The starting design was a nanobody of 113 residues, set against a DUF433 domain-containing protein from Hyphomicrobiales. Every structure and outcome here was computed as a prediction of binding, and none came from an experiment.

Target sequence: MESFDRITLEPGKMGGRPCIRGMRVTVGMIVAQIGAGHSVDDVLADFPYLEREDVMQALRYAAWRADEREVVLAGE

Starting nanobody: EVQLVESGGGVVQPGGSLRLSCVASRISSEDFVLAWYRQTPGNQRDWLATIIGYIDQHYADSVKGRFTVSRDNAKNTVYLQMNSLRPEDTALYYCRDTLQRYWGQGTLVTVSS

Here is the predicted structure of the unmutated complex.
């Protein structure tokens, strides 16, 4: 089972969208930067308060959502 | 079209304060990520501070406690309040829309006795 201890879901934050460790950085923001052709290192430079695992978990979480697999989310 | 315009730069004595402004023509959502950077001649731009949406703030260690980023929703403006300025804070200061990767033109801050 995938574990996403850096992904948070808070109903009143960012419209309930999945975020990184309670910050207002959404999974969608990260995935969109990668999808636009930017590297993980580019994202880390642009978001210096993130860690590499934050970016990697955001990508894995998005992959899970696309495949609808069972997961354990941080903050549940 | 997104445009970012910095202002408020100038000459100030060490220990002084300045407030920089970044006016953006189309910032109206919580998905806005605005960052402040500075650049000295011959160097890359250094990240200073970021505001995400309305209240989520992050700072580089070099400015934490001296600089504060804030946003005025009514004016579509993000501010950088700089206190306890030092000669090494002399630089060209930029705001950046992080998600769209736009840069402003910069505003010069000179800290000199």
């Amino acid at each position: 089972m995938e574990s996403f201890d850096r992904i948070t879901l808070e109903p009143g934050k960012m419209g309930g969208r999945p975020c990184i460790r309670g910050m207002r950085v959404t999974v969608g923001m990260i995935v969109a930067q990668i999808g636009a052709g930017h590297s993980v290192d580019d994202v880390l430079a642009d978001f210096p308060y993130l860690e590499r695992e934050d970016v990697m978990q955001a990508l894995r979480y998005a992959a899970w959502r696309a495949d609808e697999r069972e997961v354990v989310l941080a903050g549940e | 079209e997104v445009q970012l315009v910095e202002s408020g730069g100038g000459v100030v004595q060490p220990g002084g304060s300045l407030r920089l402004s970044c006016v953006a023509s189309r910032i109206s959502s919580e998905d806005f990520v605005l960052a402040w950077y500075r650049q000295t001649p011959g160097n890359q731009r250094d990240w200073l501070a970021t505001i995400i949406g309305y209240i989520d703030q992050h700072y580089a260690d070099s400015v934490k406690g001296r600089f504060t980023v804030s946003r005025d929703n009514a004016k579509n403006t993000v501010y950088l309040q700089m206190n306890s300025l030092r000669p090494e804070d002399t630089a060209l200061y930029y705001c950046r829309d992080t998600l769209q990767r736009y840069w402003g033109q910069g505003t010069l801050v000179t800290v000199s006795s």

With residues numbered sequentially along each chain, not by an antibody scheme, all three binding loops met the target. CDR1 reached the target's Met14, Arg17 and Met29. CDR2 lay over its Met23, Arg24 and Tyr49, beside the framework's Trp47, which rested on the target's Pro48 and Tyr49. CDR3 met its Met29, Gln33, His38, Asp46 and Phe47. Each step altered the baseline, meaning the best nanobody so far, and was compared with it.

Step one was Arg96Pro in CDR3, where the arginine had formed a salt bridge with the target's Asp46. The variant ranked far worse and could not be placed on the target with confidence. Proline cannot make that bridge and also restricts the backbone, so either effect may have mattered.

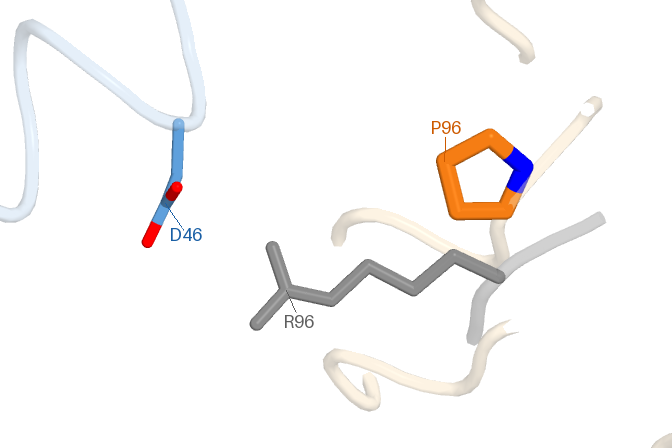
Arg96Pro beside the target's Asp46, with the old side chain gray, the new one orange and target residues blue, as in all the close-ups. Each close-up shows one of several predicted models, with close polar atoms joined by dashes; only those that persist from model to model count as bonds in the text.

Step two combined Asp56Glu and His58Ile in CDR2. The aspartate had lain against the target's Arg24 and hydrogen bonded to its backbone, while the histidine touched the target's Met23 and Tyr49. Together they ranked worse. Glu56 kept the hydrogen bond but packed against Met23 instead, and Ile58 touched only Tyr49. This step alone could not assign the blame.

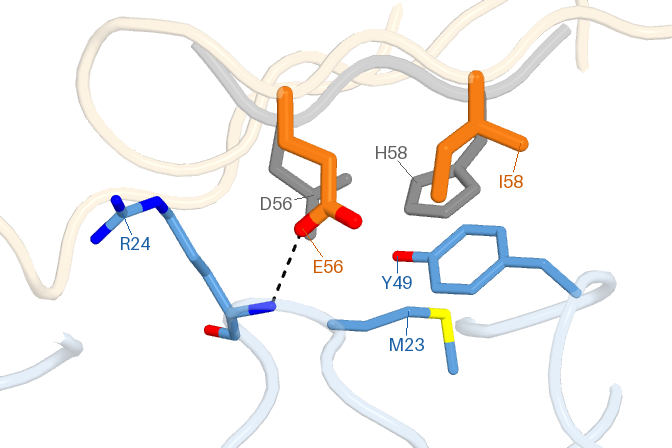
Asp56Glu and His58Ile with the target's Met23, Arg24 and Tyr49.

Next came Asp31His, at a CDR1 residue that had paired with the target's Arg17 and touched its Met29. This ranked far worse, with no dependable pose. A mostly neutral histidine is a poor partner for arginine, so the lost charge pair was a likely cause.

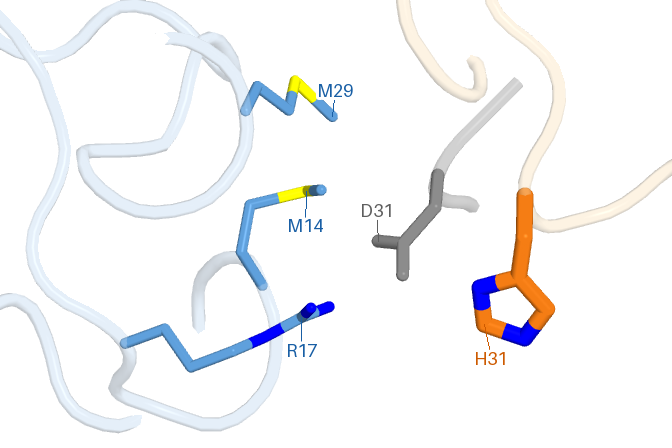
Asp31His, laid onto the earlier design's pose, with the target's Met14, Arg17 and Met29.

Step four, Asp56Ser, returned to the aspartate that bonded to the backbone of the target's Arg24. The design ranked far worse, and its placement became uncertain. Serine can hydrogen bond, but it is shorter and uncharged, and it may have lacked the reach or the attraction needed there.

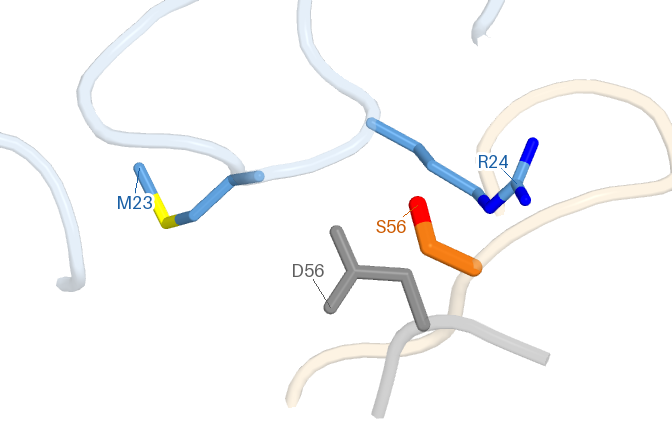
Asp56Ser with the target's Met23 and Arg24.

Step five tried Arg101Thr in CDR3. The arginine had hydrogen bonded to the target's Gln33 and His38, leaned on that histidine and formed a salt bridge with the target's Asp46. With threonine the nanobody ranked far worse. No reliable complex emerged, plausibly because such a short side chain could not reach Gln33 and His38.

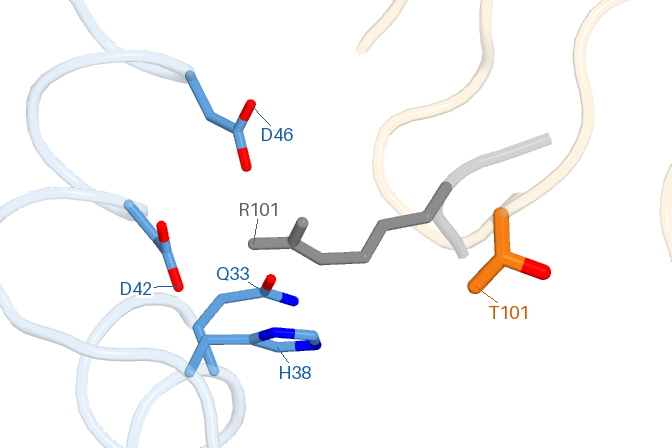
Arg101Thr, laid onto the earlier design's pose, with the target's Gln33, His38, Asp42 and Asp46.

His58Tyr and Leu99Phe made up step six. The histidine had sat against the target's Met23 and Tyr49, and the CDR3 leucine against its Met29, with a backbone hydrogen bond to its Gln33. The pair ranked far worse and gave no trustworthy pose. Both side chains grew, so crowding was possible at either site.

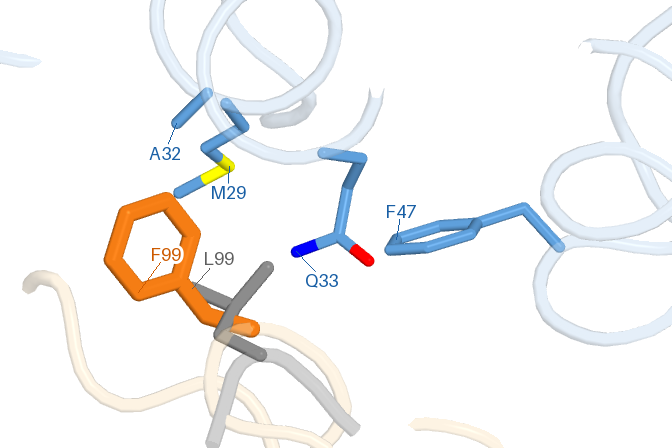
Leu99Phe with the target's Met29, Ala32, Gln33 and Phe47.

In step seven, Arg101Glu reversed the charge of the residue that met the target's Gln33, His38 and Asp46. It ranked far worse, leaving the binding mode unresolved. An acid here would probably be repelled by Asp46, and it could no longer donate hydrogen bonds as arginine had.

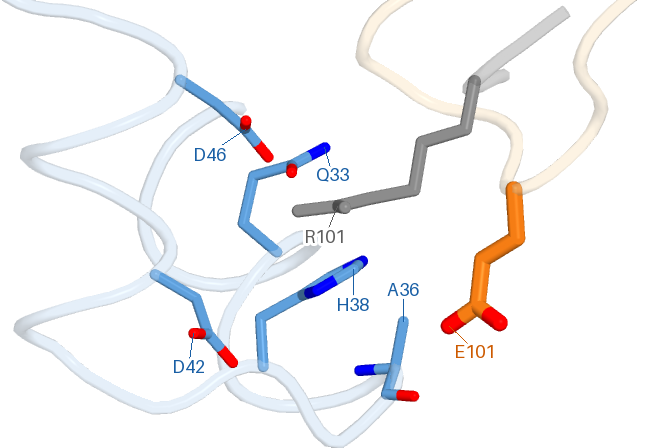
Arg101Glu with the target's Gln33, Ala36, His38, Asp42 and Asp46.

Step eight, Arg101His, put a ring in place of the same arginine, the partner of the target's Gln33, His38 and Asp46. The two designs ranked about level, and the baseline stayed. His101 kept both hydrogen bonds and the packing against His38, but lost the salt bridge. That suggested this bridge was dispensable as long as the other contacts held.

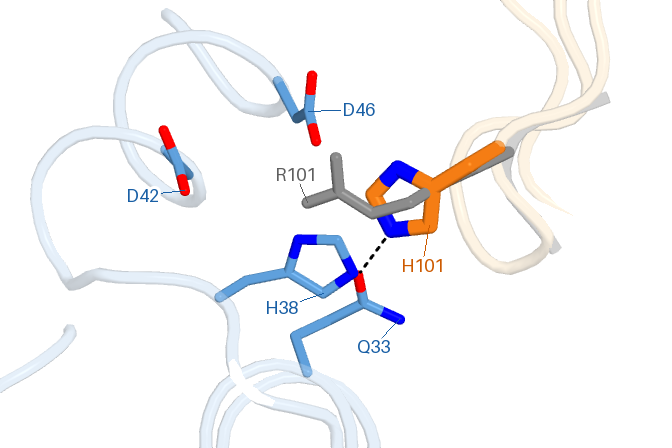
Arg101His with the target's Gln33, His38, Asp42 and Asp46.

Step nine was Glu30Phe in CDR1, where the glutamate had rested on the target's Met14. The substitution ranked far worse, and no pose could be trusted. Phenylalanine often suits a methionine neighbor, but here its bulk, or the loss of an acid near the target's arginines, may have outweighed that.

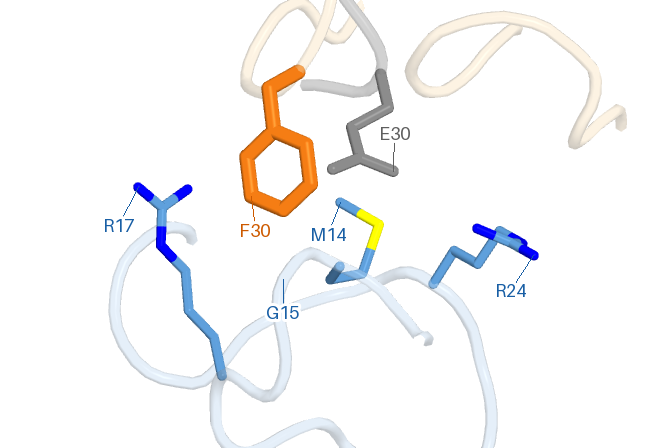
Glu30Phe with the target's Met14, Gly15, Arg17 and Arg24.

Thr50Lys followed, changing a small CDR2 residue that had packed against the target's Tyr49. Lysine ranked far worse and left the complex poorly defined. A long, charged side chain may have found neither room nor enough water beside that ring.

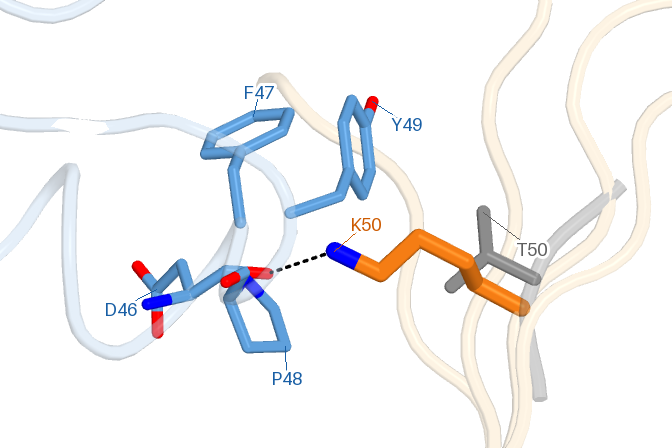
Thr50Lys with the target's Asp46, Phe47, Pro48 and Tyr49.

Step eleven, Arg101Asn, offered an amide in place of the arginine's contacts with the target's Gln33, His38 and Asp46. The result ranked far worse, without a convincing placement. Since histidine had been tolerated, polarity alone seemed insufficient, and asparagine perhaps lacked the reach or the broad, flat face to lie against His38.

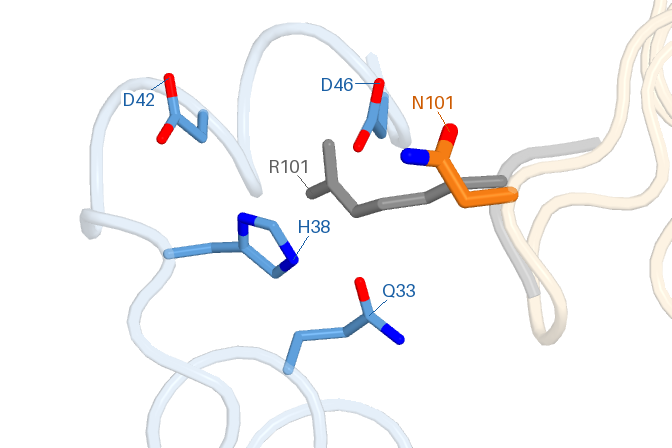
Arg101Asn, laid onto the earlier design's pose, with the target's Gln33, His38, Asp42 and Asp46.

Step twelve made Asp56Glu by itself, lengthening the acid that touched the target's Arg24 and bonded to its backbone. It ranked better and became the baseline. Glu56 kept both contacts and added packing against the target's Met23, so the extra methylene apparently widened the contact without sacrificing the hydrogen bond. This also pointed to His58Ile as the liability in step two.

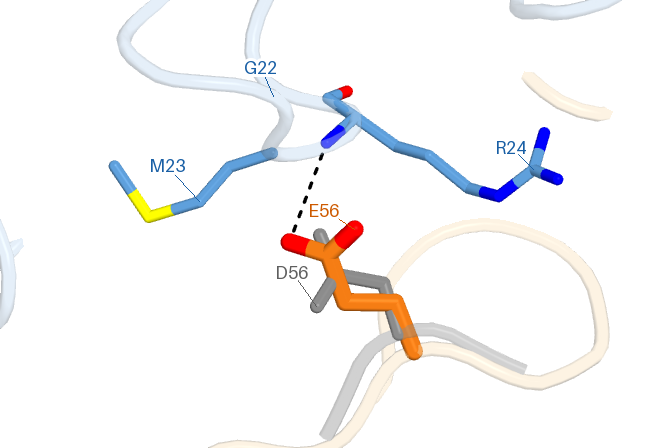
Asp56Glu with the target's Gly22, Met23 and Arg24.

Step thirteen tested Glu30Trp. In the new baseline, this glutamate both touched the target's Met14 and formed a salt bridge with its Arg24. Tryptophan ranked far worse, with no settled pose. As with phenylalanine, a large neutral ring seemed a poor exchange for a flexible acid in these positively charged surroundings.

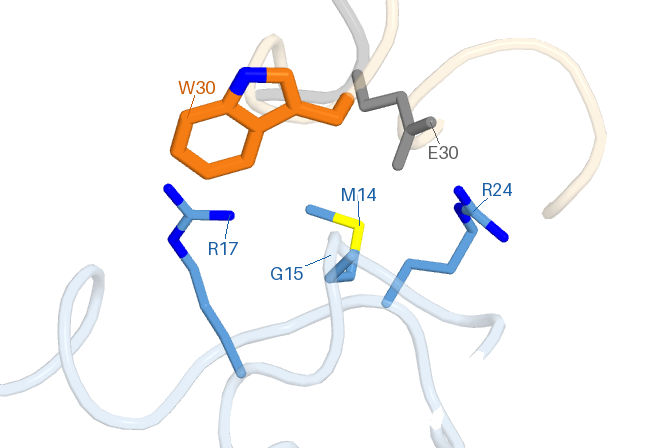
Glu30Trp with the target's Met14, Gly15, Arg17 and Arg24.

Step fourteen joined Ile52Pro in CDR2 with Thr98Leu in CDR3. The isoleucine had packed against the target's Arg24 and Tyr49, and the threonine against its Asp46 and Phe47. This variant ranked far worse and could not be positioned reliably. Proline might have distorted its loop, or leucine might have crowded its site, but the two were not separated.

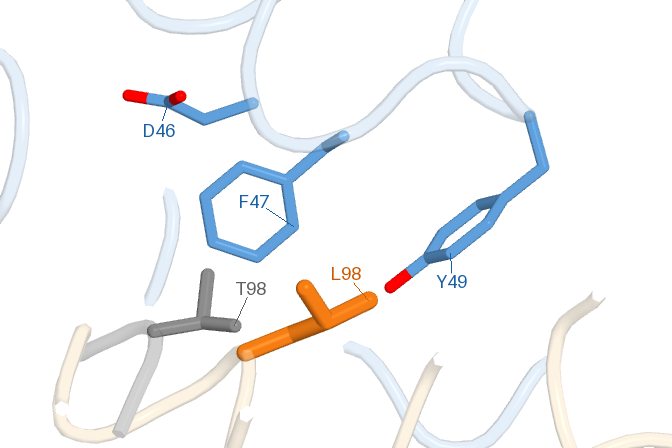
Thr98Leu with the target's Asp46, Phe47 and Tyr49.

Step fifteen paired Ser29Gly in CDR1 with Ile55Asp in CDR2. The serine had made no lasting contact with the target, and the isoleucine only grazed the target's Arg24. The combination ranked better, and both substitutions entered the baseline. Asp55 formed a salt bridge with Arg24, while Gly29 still had no steady partner. The new charge pair was the more obvious explanation, although glycine could have helped through loop flexibility, and neither was tried alone.

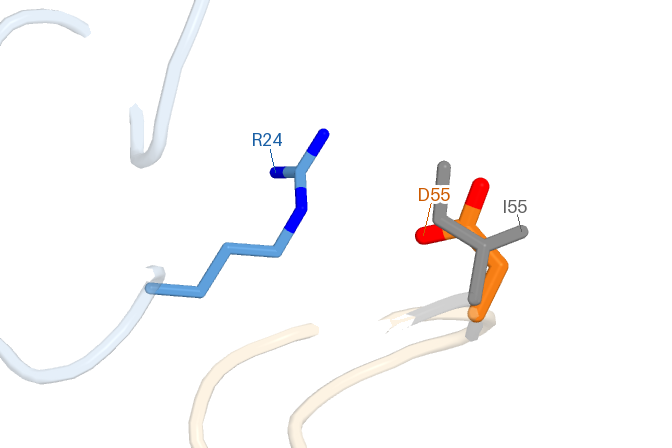
Ile55Asp with the target's Arg24.

Step sixteen brought Arg101His to this updated baseline, where the arginine still engaged the target's Gln33, His38 and Asp46. The ranking was essentially unchanged, and arginine was retained. Histidine again gave up the salt bridge, but it hydrogen bonded to Gln33 and His38 and now packed against both, which probably explained why it could stand in.

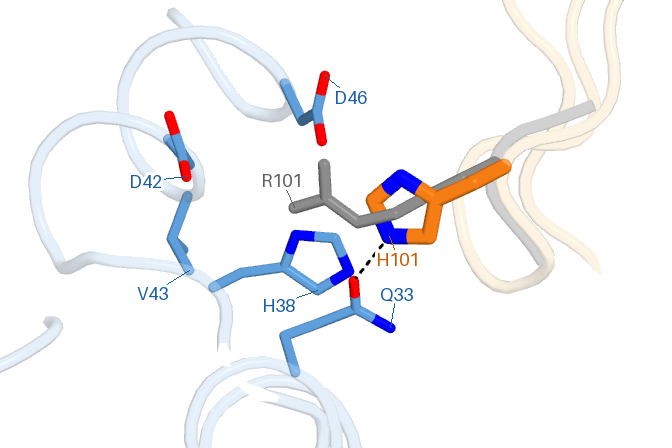
Arg101His with the target's Gln33, His38, Asp42, Val43 and Asp46.

Step seventeen was Ile52Glu, at the isoleucine that lay against the target's Arg24 and Tyr49. It ranked far worse. Yet Glu52 kept both contacts and added a hydrogen bond to Tyr49, while the nanobody's Val33 switched from the target's Met29 to its Phe47. The contacts alone did not explain so large a drop. One possibility was the cost of partly burying a charge that formed no salt bridge.

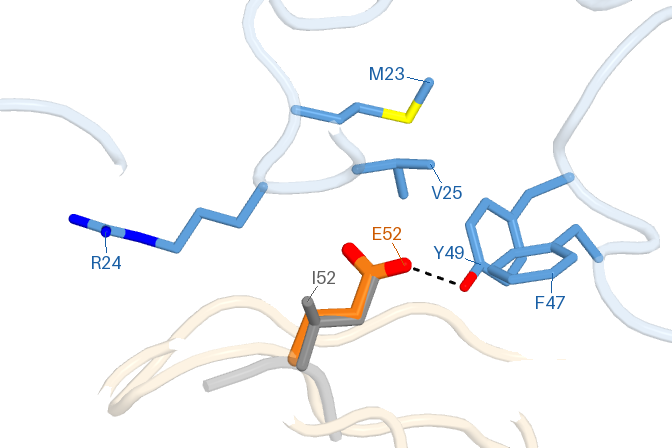
Ile52Glu with the target's Met23, Arg24, Val25, Phe47 and Tyr49.

Step eighteen combined Glu56Tyr and His58Asn. The glutamate had touched the target's Met23 and Arg24 and bonded to the arginine's backbone, and the histidine had touched the target's Met23 and Tyr49. The design ranked far worse, and no credible pose was found. Losing the acid, the histidine ring or both could have been responsible.

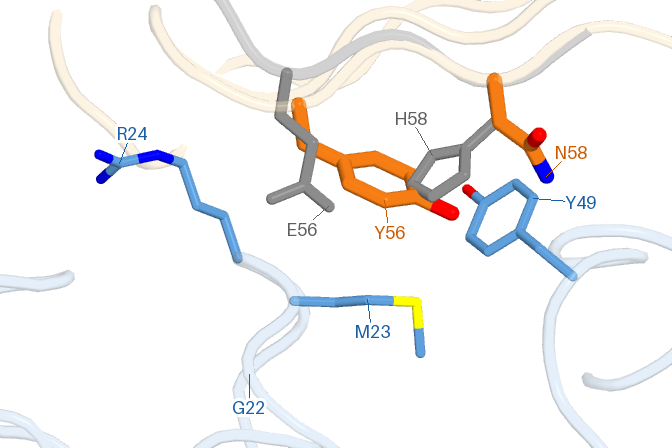
Glu56Tyr and His58Asn, laid onto the earlier design's pose, with the target's Gly22, Met23, Arg24 and Tyr49.

The best design overall was therefore the one from step fifteen, carrying Ser29Gly, Ile55Asp and Asp56Glu. It ranked far better than the start, and its interface was predicted with confidence.

Final nanobody: EVQLVESGGGVVQPGGSLRLSCVASRISGEDFVLAWYRQTPGNQRDWLATIIGYDEQHYADSVKGRFTVSRDNAKNTVYLQMNSLRPEDTALYYCRDTLQRYWGQGTLVTVSS

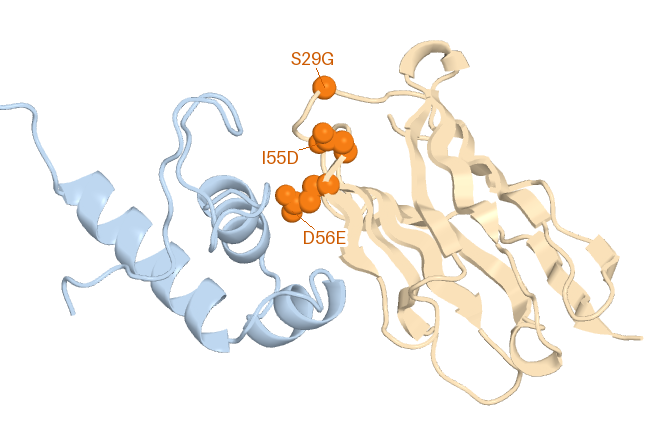
The whole final complex, with the target pale blue, the nanobody pale orange and the side chains that differ from the start as orange spheres.

For this target, the predictions favored acids facing its arginines: the nanobody's Asp31 at Arg17, and Asp55 and Glu56 at Arg24, with Glu56 long enough to touch the target's Met23 too. They also favored keeping the nanobody's Glu30 against the target's Met14. Around the target's Tyr49, the preferred model kept close, uncharged packing from the nanobody's Trp47, Thr50, Ile52 and His58. In CDR3, the predictions favored Arg96 opposite the target's Asp46, and arginine or histidine at 101 to meet the target's Gln33 and His38. The nanobody's Thr98 and Leu99 completed that side, though they were changed only in pairs with other substitutions.

On the nanobody, the predictions argued against large aromatics at 30, histidine at 31, lysine at 50, glutamate at 52, serine at 56, proline at 96, and threonine, asparagine or glutamate at 101. Every variant that replaced His58 also ranked lower, though always alongside another substitution. Above all, they favored negative charge at the edge of the contact with the target's Arg24, with the packing against its Tyr49 left undisturbed.